# Minibinder mutations against a Thermotogae PadR protein

The target is the transcription regulator PadR N-terminal domain-containing protein from Thermotogae.

Target sequence: MRHRGGRGFRGWWLASTILLLVAEKPSHGYELAERLAEFGIEIPGIGHMGNIYRVLADLEESGFLSTEWDTTVSPPRKIYRITPQGKLYLREILRSLEDMKRRIETLEERIKRVLQEE

Starting binder sequence: LSDEDVRTLKFIRRKLEEQLDVLAYRIDKSELGSDEFDAAADAVGPKFKQKIAINRILRRHAA

A model of the two together, with the target as the first chain:
Amino acid sequence: MRHRGGRGFRGWWLASTILLLVAEKPSHGYELAERLAEFGIEIPGIGHMGNIYRVLADLEESGFLSTEWDTTVSPPRKIYRITPQGKLYLREILRSLEDMKRRIETLEERIKRVLQEE
Amino acid sequence: LSDEDVRTLKFIRRKLEEQLDVLAYRIDKSELGSDEFDAAADAVGPKFKQKIAINRILRRHAA
């Protein structure tokens, strides 16, 4: 049974970040894990590399990422690239972030009003 | 850190990278949800953590 509030947002956050990183630079799986770690992004409640690979597979299945094999190295690497559908989804992510920002600002303003009472 | 310590850490990191490349390949050619996928993904975790720890040590030394 899934918990919508915590796991839904955390899953969305990770998937959104991975999609963005791939859009910025085509990458293979553990390279993305390094890039996430460099930005201080951790998988909340999950420390396993398998989740990053599962997110990549889900994004590919959804049509947001495509893959190709880089055979110029040994062993070969699967390289993930963003698709046009993935770029459209990034626009949806941006709209969601703008909505979240607006909601955060409203909450902050209302808290400030309560704390300014004398 | 001595120069010898830095060389040793870089050697260990290179060995970890080789191991990670093999495990990543096993993941990449497996199907999501298969036993092979799960086993390889689980094996990647500890080695990745070790590589990240070495990278942090080397960055602090270079600073």

All structures and outcomes here are computed predictions, and none has been checked by experiment.

## D28Y

What happens when Asp28, in the binder's first helix, becomes tyrosine?

D28Y is predicted to be tolerated, ranking level with the starting design. Asp28 lies against the target's Trp69 and Lys78 and hydrogen-bonds with the latter. Tyrosine bonds to the target's Gly29 backbone instead and extends its packing to Tyr53, Arg77 and Tyr80, while binder Ala24 loses touch with target Tyr30. These changes may offset each other, and the starting design remains the current lead.

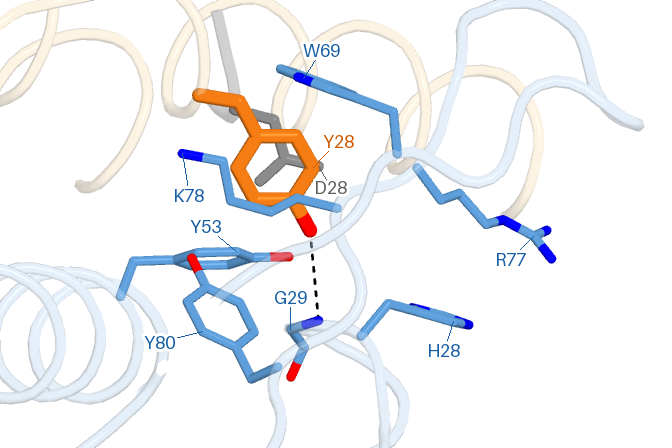
D28Y near target Gly29, Trp69 and Lys78, with the old side chain in gray, the new one in orange and target residues in blue. These views use one predicted model apiece and draw its polar contacts as dashes; the text counts only contacts that most of the models share.

## F37E

How does the binder fare with glutamate in place of Phe37, in its second helix?

F37E brings a large predicted loss and is dropped. The phenylalanine ring rests on the target's Tyr53 and Arg54, whereas the mutant cannot be placed reliably on the target. One possible reason is that a carboxylate is costly to shield from water at this spot, even with an arginine nearby.

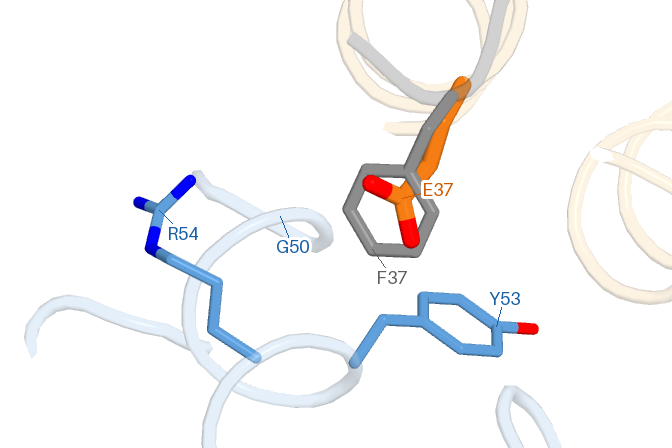
F37E beside target Gly50, Tyr53 and Arg54.

## I27V

What follows from shortening Ile27, in the binder's first helix, to valine?

I27V is predicted to be neutral, so the current lead stands. Both side chains meet the target's Tyr53. Valine is one carbon smaller but still branched and nonpolar, which appears sufficient against this aromatic ring.

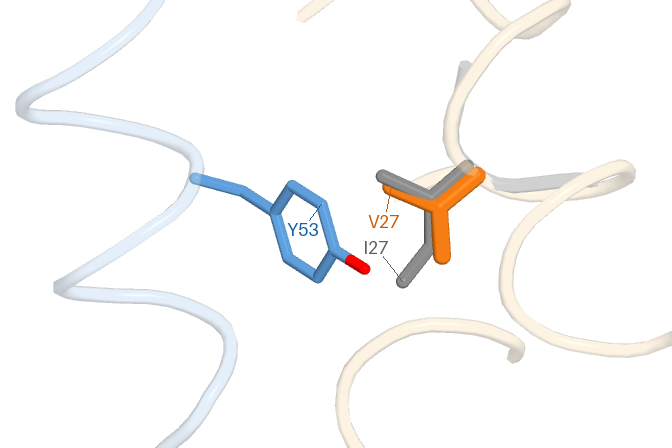
I27V next to target Tyr53.

## I27K

And if binder Ile27 becomes lysine?

I27K is predicted to be severely damaging, and isoleucine stays. The original side chain offers a nonpolar surface to target Tyr53, while the mutant has no dependable modelled binding arrangement. Since valine is accepted, the likelier problem is lysine's charge or length at a site suited to compact hydrophobic groups.

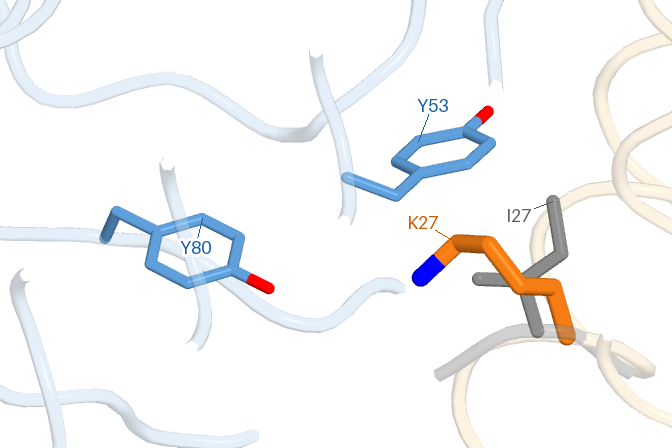
I27K with target Tyr53 and Tyr80.

## D38Q

Does it matter if Asp38, in the binder's second helix, becomes glutamine?

D38Q makes little predicted difference and is not kept. Asp38 forms a salt bridge with the target's Arg54, and the uncharged glutamine finds no lasting partner. The aspartate's bridge may therefore contribute little overall, as often happens when water competes for both charges.

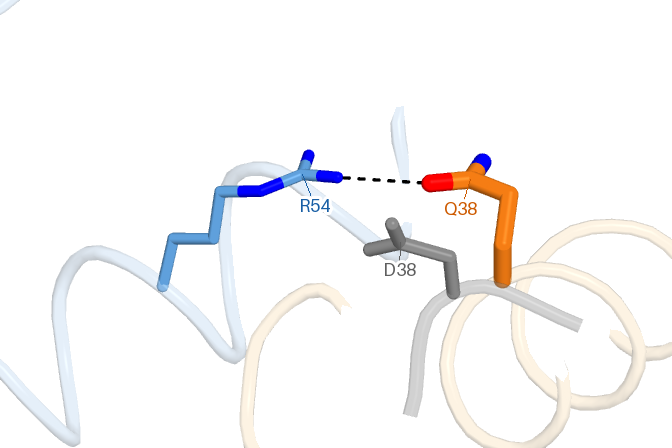
D38Q alongside target Arg54.

## L20M

What does methionine do in place of Leu20, in the binder's first helix?

L20M gives a predicted gain, and this mutant becomes the current lead. Both residues sit against the target's Tyr30, but methionine's flexible, sulfur-containing chain may adapt better to the ring. Farther along the helix, binder Lys29 also comes into contact with target Trp69, so the benefit need not be entirely local.

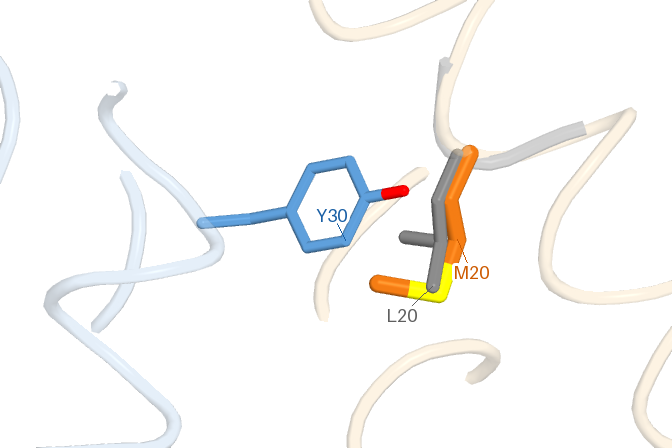
L20M beside target Tyr30.

## E17H

How does histidine compare with Glu17, a turn earlier in the same binder helix?

E17H is predicted to be damaging, so Glu17 is retained. Glutamate only grazes the target's Tyr30, whereas histidine leans on it and forms a hydrogen bond with it. The contacts do not explain the loss, a reminder that an added interaction need not improve a design.

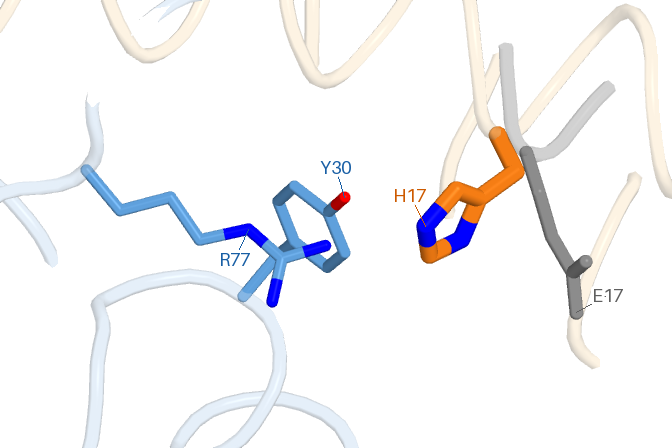
E17H near target Tyr30 and Arg77.

## F48P

What is the effect of replacing Phe48, in the binder's second helix, with proline?

A large predicted loss rules out F48P. Phe48 covers a target patch made of Ala33, Glu34, Ile43 and Met49, and no trustworthy complex emerges for the mutant. Proline lacks the backbone amide hydrogen that a helix relies on, so it probably distorts the helix as well as giving up nonpolar surface.

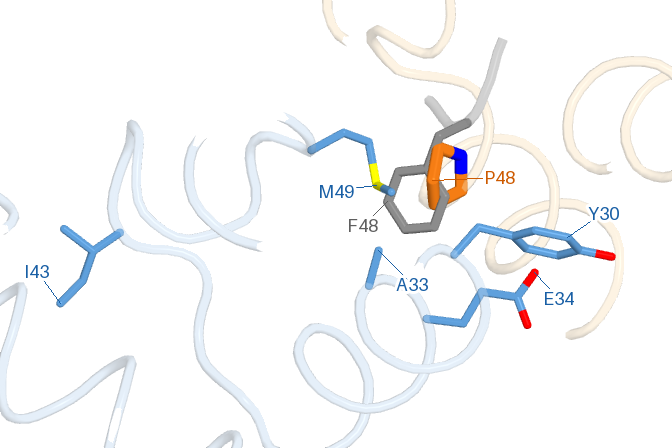
F48P among target Ala33, Glu34, Ile43 and Met49.

## P46W

What if Pro46, also in the binder's second helix, becomes tryptophan?

P46W is predicted to be tolerated without benefit, and the current lead is unchanged. Proline touches the target's Ile46, while the much larger tryptophan makes no consistent contact with the target. This suggests that the position carries little of the interface.

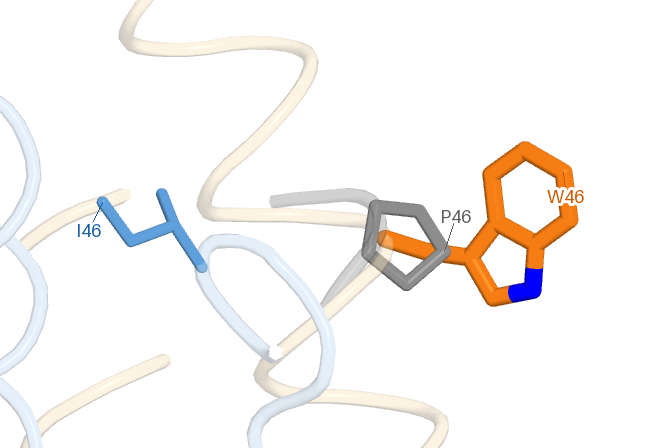
Binder mutation P46W near the target's Ile46.

## L32M

How does the loop between the binder's helices respond when Leu32 becomes methionine?

With L32M there is neither a predicted gain nor a loss, and leucine stays. In the current lead, Leu32 lies along the target's Arg54; methionine keeps that contact and also reaches Ala57. Either nonpolar side chain seems adequate beside the hydrocarbon portion of the arginine.

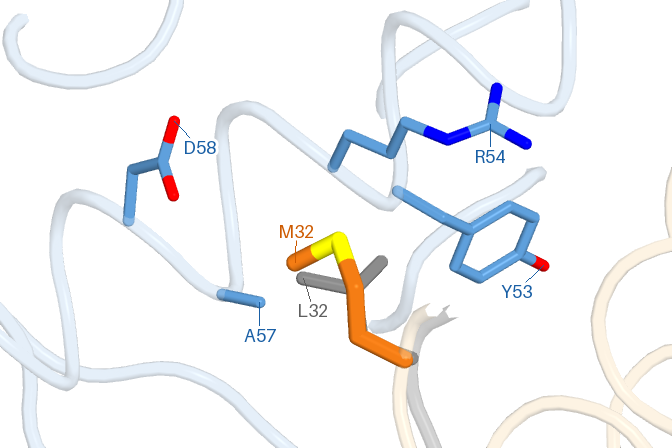
L32M with target Tyr53, Arg54, Ala57 and Asp58.

## F48I

What comes of exchanging binder Phe48 for isoleucine?

F48I is predicted to be tolerated but is not carried forward. Isoleucine keeps the contact with target Met49 and trades Ala33, Glu34 and Ile43 for Tyr30. Elsewhere, binder Phe37 picks up target Gly50, and the backbone of binder Asp28 loses its hydrogen bond to target Lys78. An aromatic ring appears unnecessary at position 48.

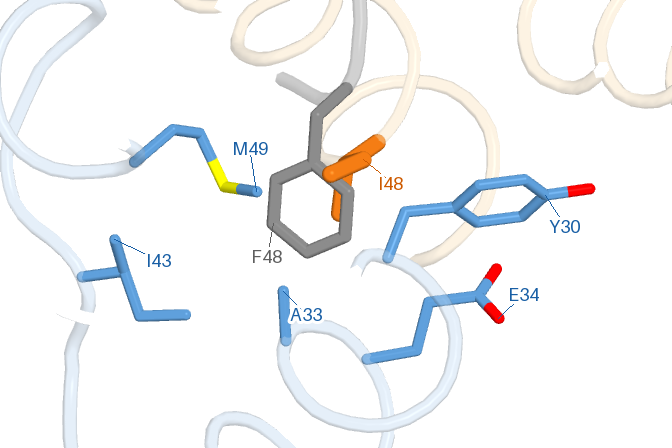
F48I amid target Tyr30, Ala33, Glu34, Ile43 and Met49.

## A24E

What happens when Ala24, in the binder's first helix, becomes glutamate?

A24E is predicted to be advantageous and joins L20M in the current lead. Alanine simply touches the target's Tyr30. Glutamate nestles against target Gly29, Tyr30 and Tyr53, forming hydrogen bonds to His28, Tyr53 and the backbone of Gly29 and Tyr30.

Those last residues begin a target helix, where backbone amide groups typically lack partners within the helix. A carboxylate is well suited to accepting their hydrogen bonds, which probably repays the cost of bringing a charge into the interface.

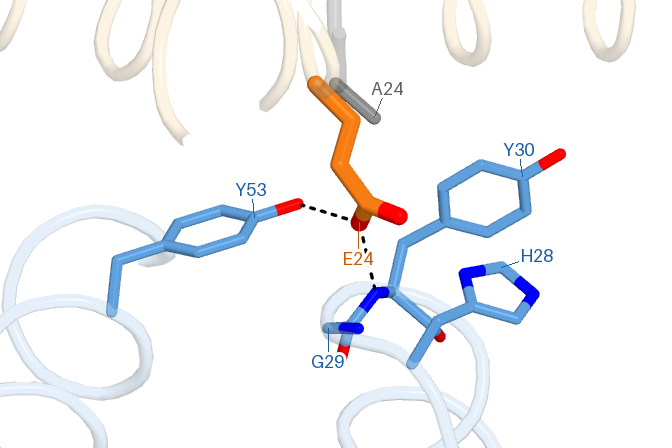
A24E with target His28, Gly29, Tyr30 and Tyr53.

## D21E

Does lengthening Asp21, in the binder's first helix, to glutamate change anything?

D21E results in a predicted loss and is set aside. Asp21 hydrogen-bonds to the target's Tyr30, forms a salt bridge with Arg77 and lies against Tyr30 and Pro75. Glutamate retains only the Pro75 contact, although binder Glu24 settles against target His28. The charge is the same, so the extra carbon presumably moves the carboxylate out of register with its partners.

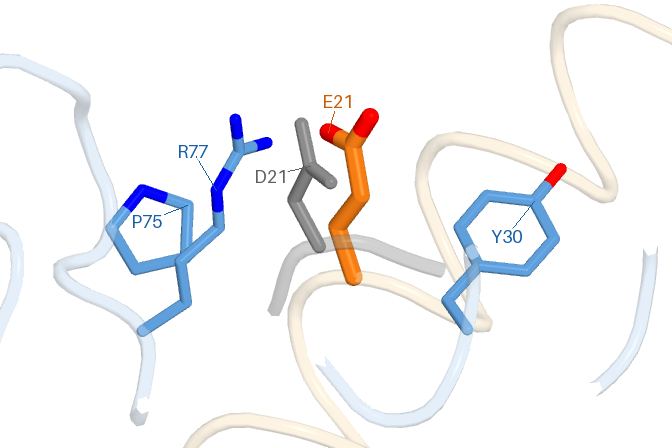
D21E near target Tyr30, Pro75 and Arg77.

## F37A

How does the design fare with alanine in place of binder Phe37?

F37A is predicted to be tolerated, though the current lead keeps phenylalanine. The ring's contacts with the target's Tyr53 and Arg54 disappear, and alanine makes no stable ones of its own. Because the ring seems dispensable here, the earlier loss with F37E more plausibly reflects the introduced glutamate, although the two mutants come from different leads.

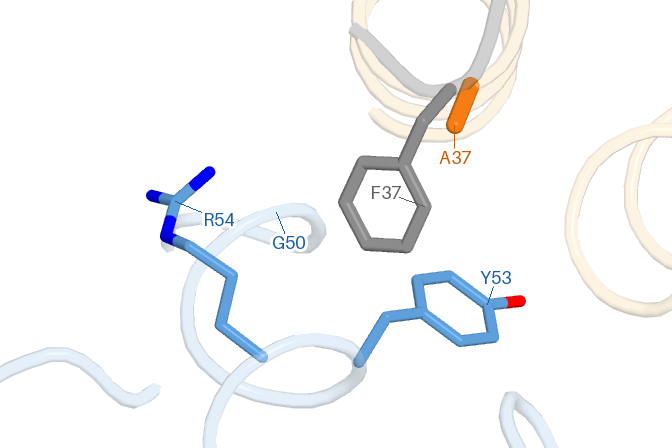
F37A beside target Gly50, Tyr53 and Arg54.

## D38E

What does glutamate do in place of Asp38, in the binder's second helix?

A predicted gain takes D38E into the current lead. Both acids form a salt bridge with the target's Arg54. Elsewhere, binder Pro46 gains contact with target Ile46 and binder Phe48 with target Ile43, while binder Asp28 loses its hydrogen bond to the target's Lys78 backbone.

The longer side chain may let the bridge form with the helix in a more favorable position. Glutamine has similar length and gave no gain in the starting design, so reach and charge probably matter together.

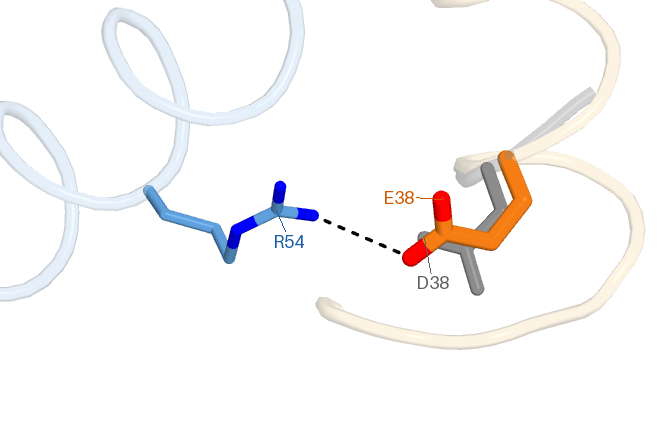
D38E next to target Arg54.

## F48L

How does leucine compare with phenylalanine at binder position 48?

F48L is predicted to be advantageous, making this mutant the current lead. Leucine preserves the contacts with target Ala33, Glu34 and Met49 and gives up Ile43. Binder Phe37 now meets target Gly50, binder Ala41 meets target Met49, and binder Asn55 hydrogen-bonds to target Glu34. The backbone of binder Asp28 loses its bond to target Lys78.

A smaller side chain may allow the second helix to sit closer. Shape seems to matter too, since isoleucine is the same size but misses target Ala33 and Glu34 and brought no gain in an earlier lead.

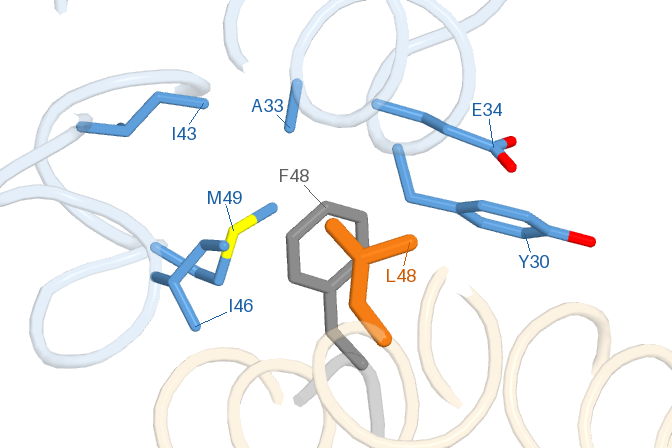
F48L among target Ala33, Glu34, Ile43 and Met49.

## A41W

What follows when Ala41, in the binder's second helix, becomes tryptophan?

A41W is predicted to be strongly damaging, so alanine remains. Ala41 touches the target's Met49, and tryptophan spreads across Ile46, Met49 and Tyr53. At the same time, binder Leu48 loses contact with target Met49. The bulky ring may act as a wedge, disturbing the fit farther along the helix.

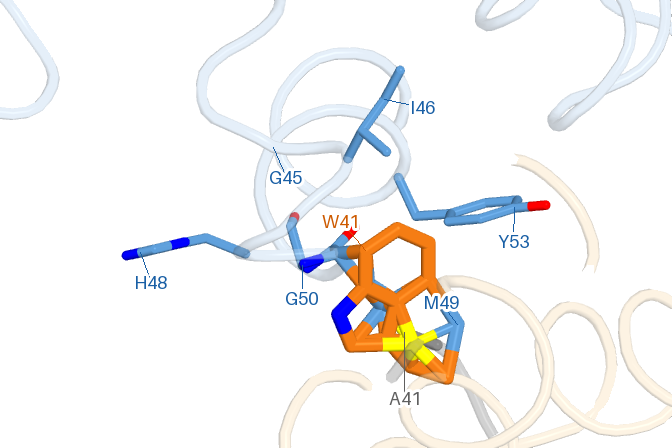
A41W with target Ile46, Met49 and Tyr53.

## I52M

What is the effect of methionine in place of Ile52, later in the binder's second helix?

The prediction for I52M is essentially no change, and the mutation is not adopted. Isoleucine rests against the target's Glu34, and methionine reaches Ala37 as well. That extra nonpolar contact may be too small to matter.

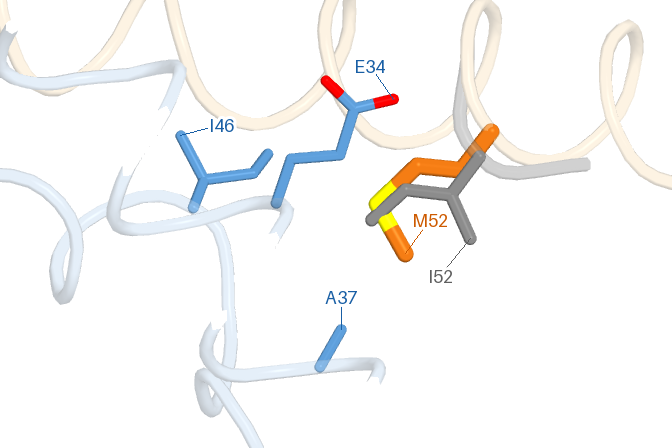
I52M near target Glu34, Ala37 and Ile46.

## G33E

What if Gly33, in the binder's connecting loop, becomes glutamate?

G33E is predicted to be neutral, leaving the current lead in place. Glycine and glutamate alike only brush the target's Arg54. No salt bridge appears, which suggests that merely placing an opposite charge nearby is not enough.

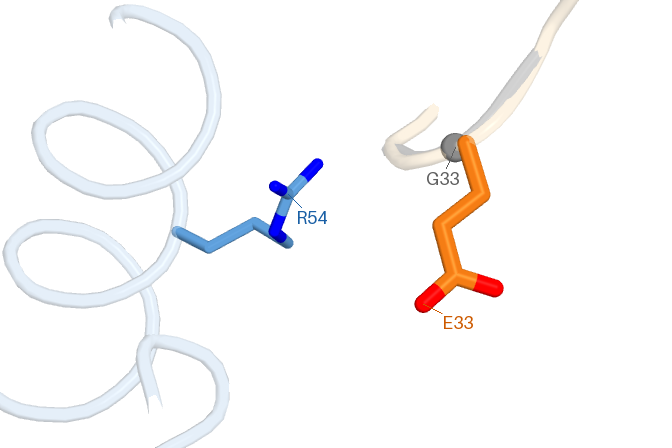
G33E alongside target Arg54.

## L20M, A24E, D38E and F48L together

The best design in the series combines these four mutations. It shows a large predicted gain over the starting binder, and its interface is modelled with confidence.

Final binder sequence: LSDEDVRTLKFIRRKLEEQMDVLEYRIDKSELGSDEFEAAADAVGPKLKQKIAINRILRRHAA

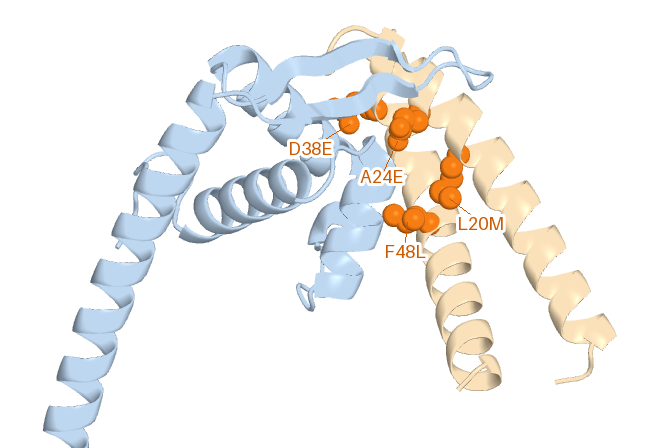
The whole final complex, with the target in pale blue, the binder in pale orange and the side chains changed by L20M, A24E, D38E and F48L as orange spheres.

## What this target wants from a binder

On the binder's first helix, the predictions favor precisely placed acids. Glutamate at 24 reaches the target's Gly29 and Tyr30 backbone along with His28 and Tyr53, while the shorter aspartate at 21 suits target Tyr30 and Arg77. Nonpolar residues flank them: methionine at 20 against target Tyr30, and isoleucine or valine at 27 against target Tyr53. Binder Tyr25, Asp28 and Lys29 gather around target Trp69, although only position 28 is varied here.

On the second helix, the predictions favor glutamate at 38 opposite target Arg54, a small residue such as alanine at 41 beside target Met49, and leucine at 48 over target Ala33, Glu34 and Met49. In the final model, binder Lys51 and Asn55 also pair with target Glu34, and binder Arg59 with target Glu38, but no mutant probes their contribution.

Binder positions 28, 32, 33, 46 and 52 accept the replacements tried with little predicted effect, and position 37 accepts alanine. The predictions argue against lysine at 27, glutamate at 37, tryptophan at 41 and proline at 48, and less strongly against histidine at 17 and glutamate at 21. Overall, they favor side chains whose length, shape and charge match the site over those that simply touch more of the target.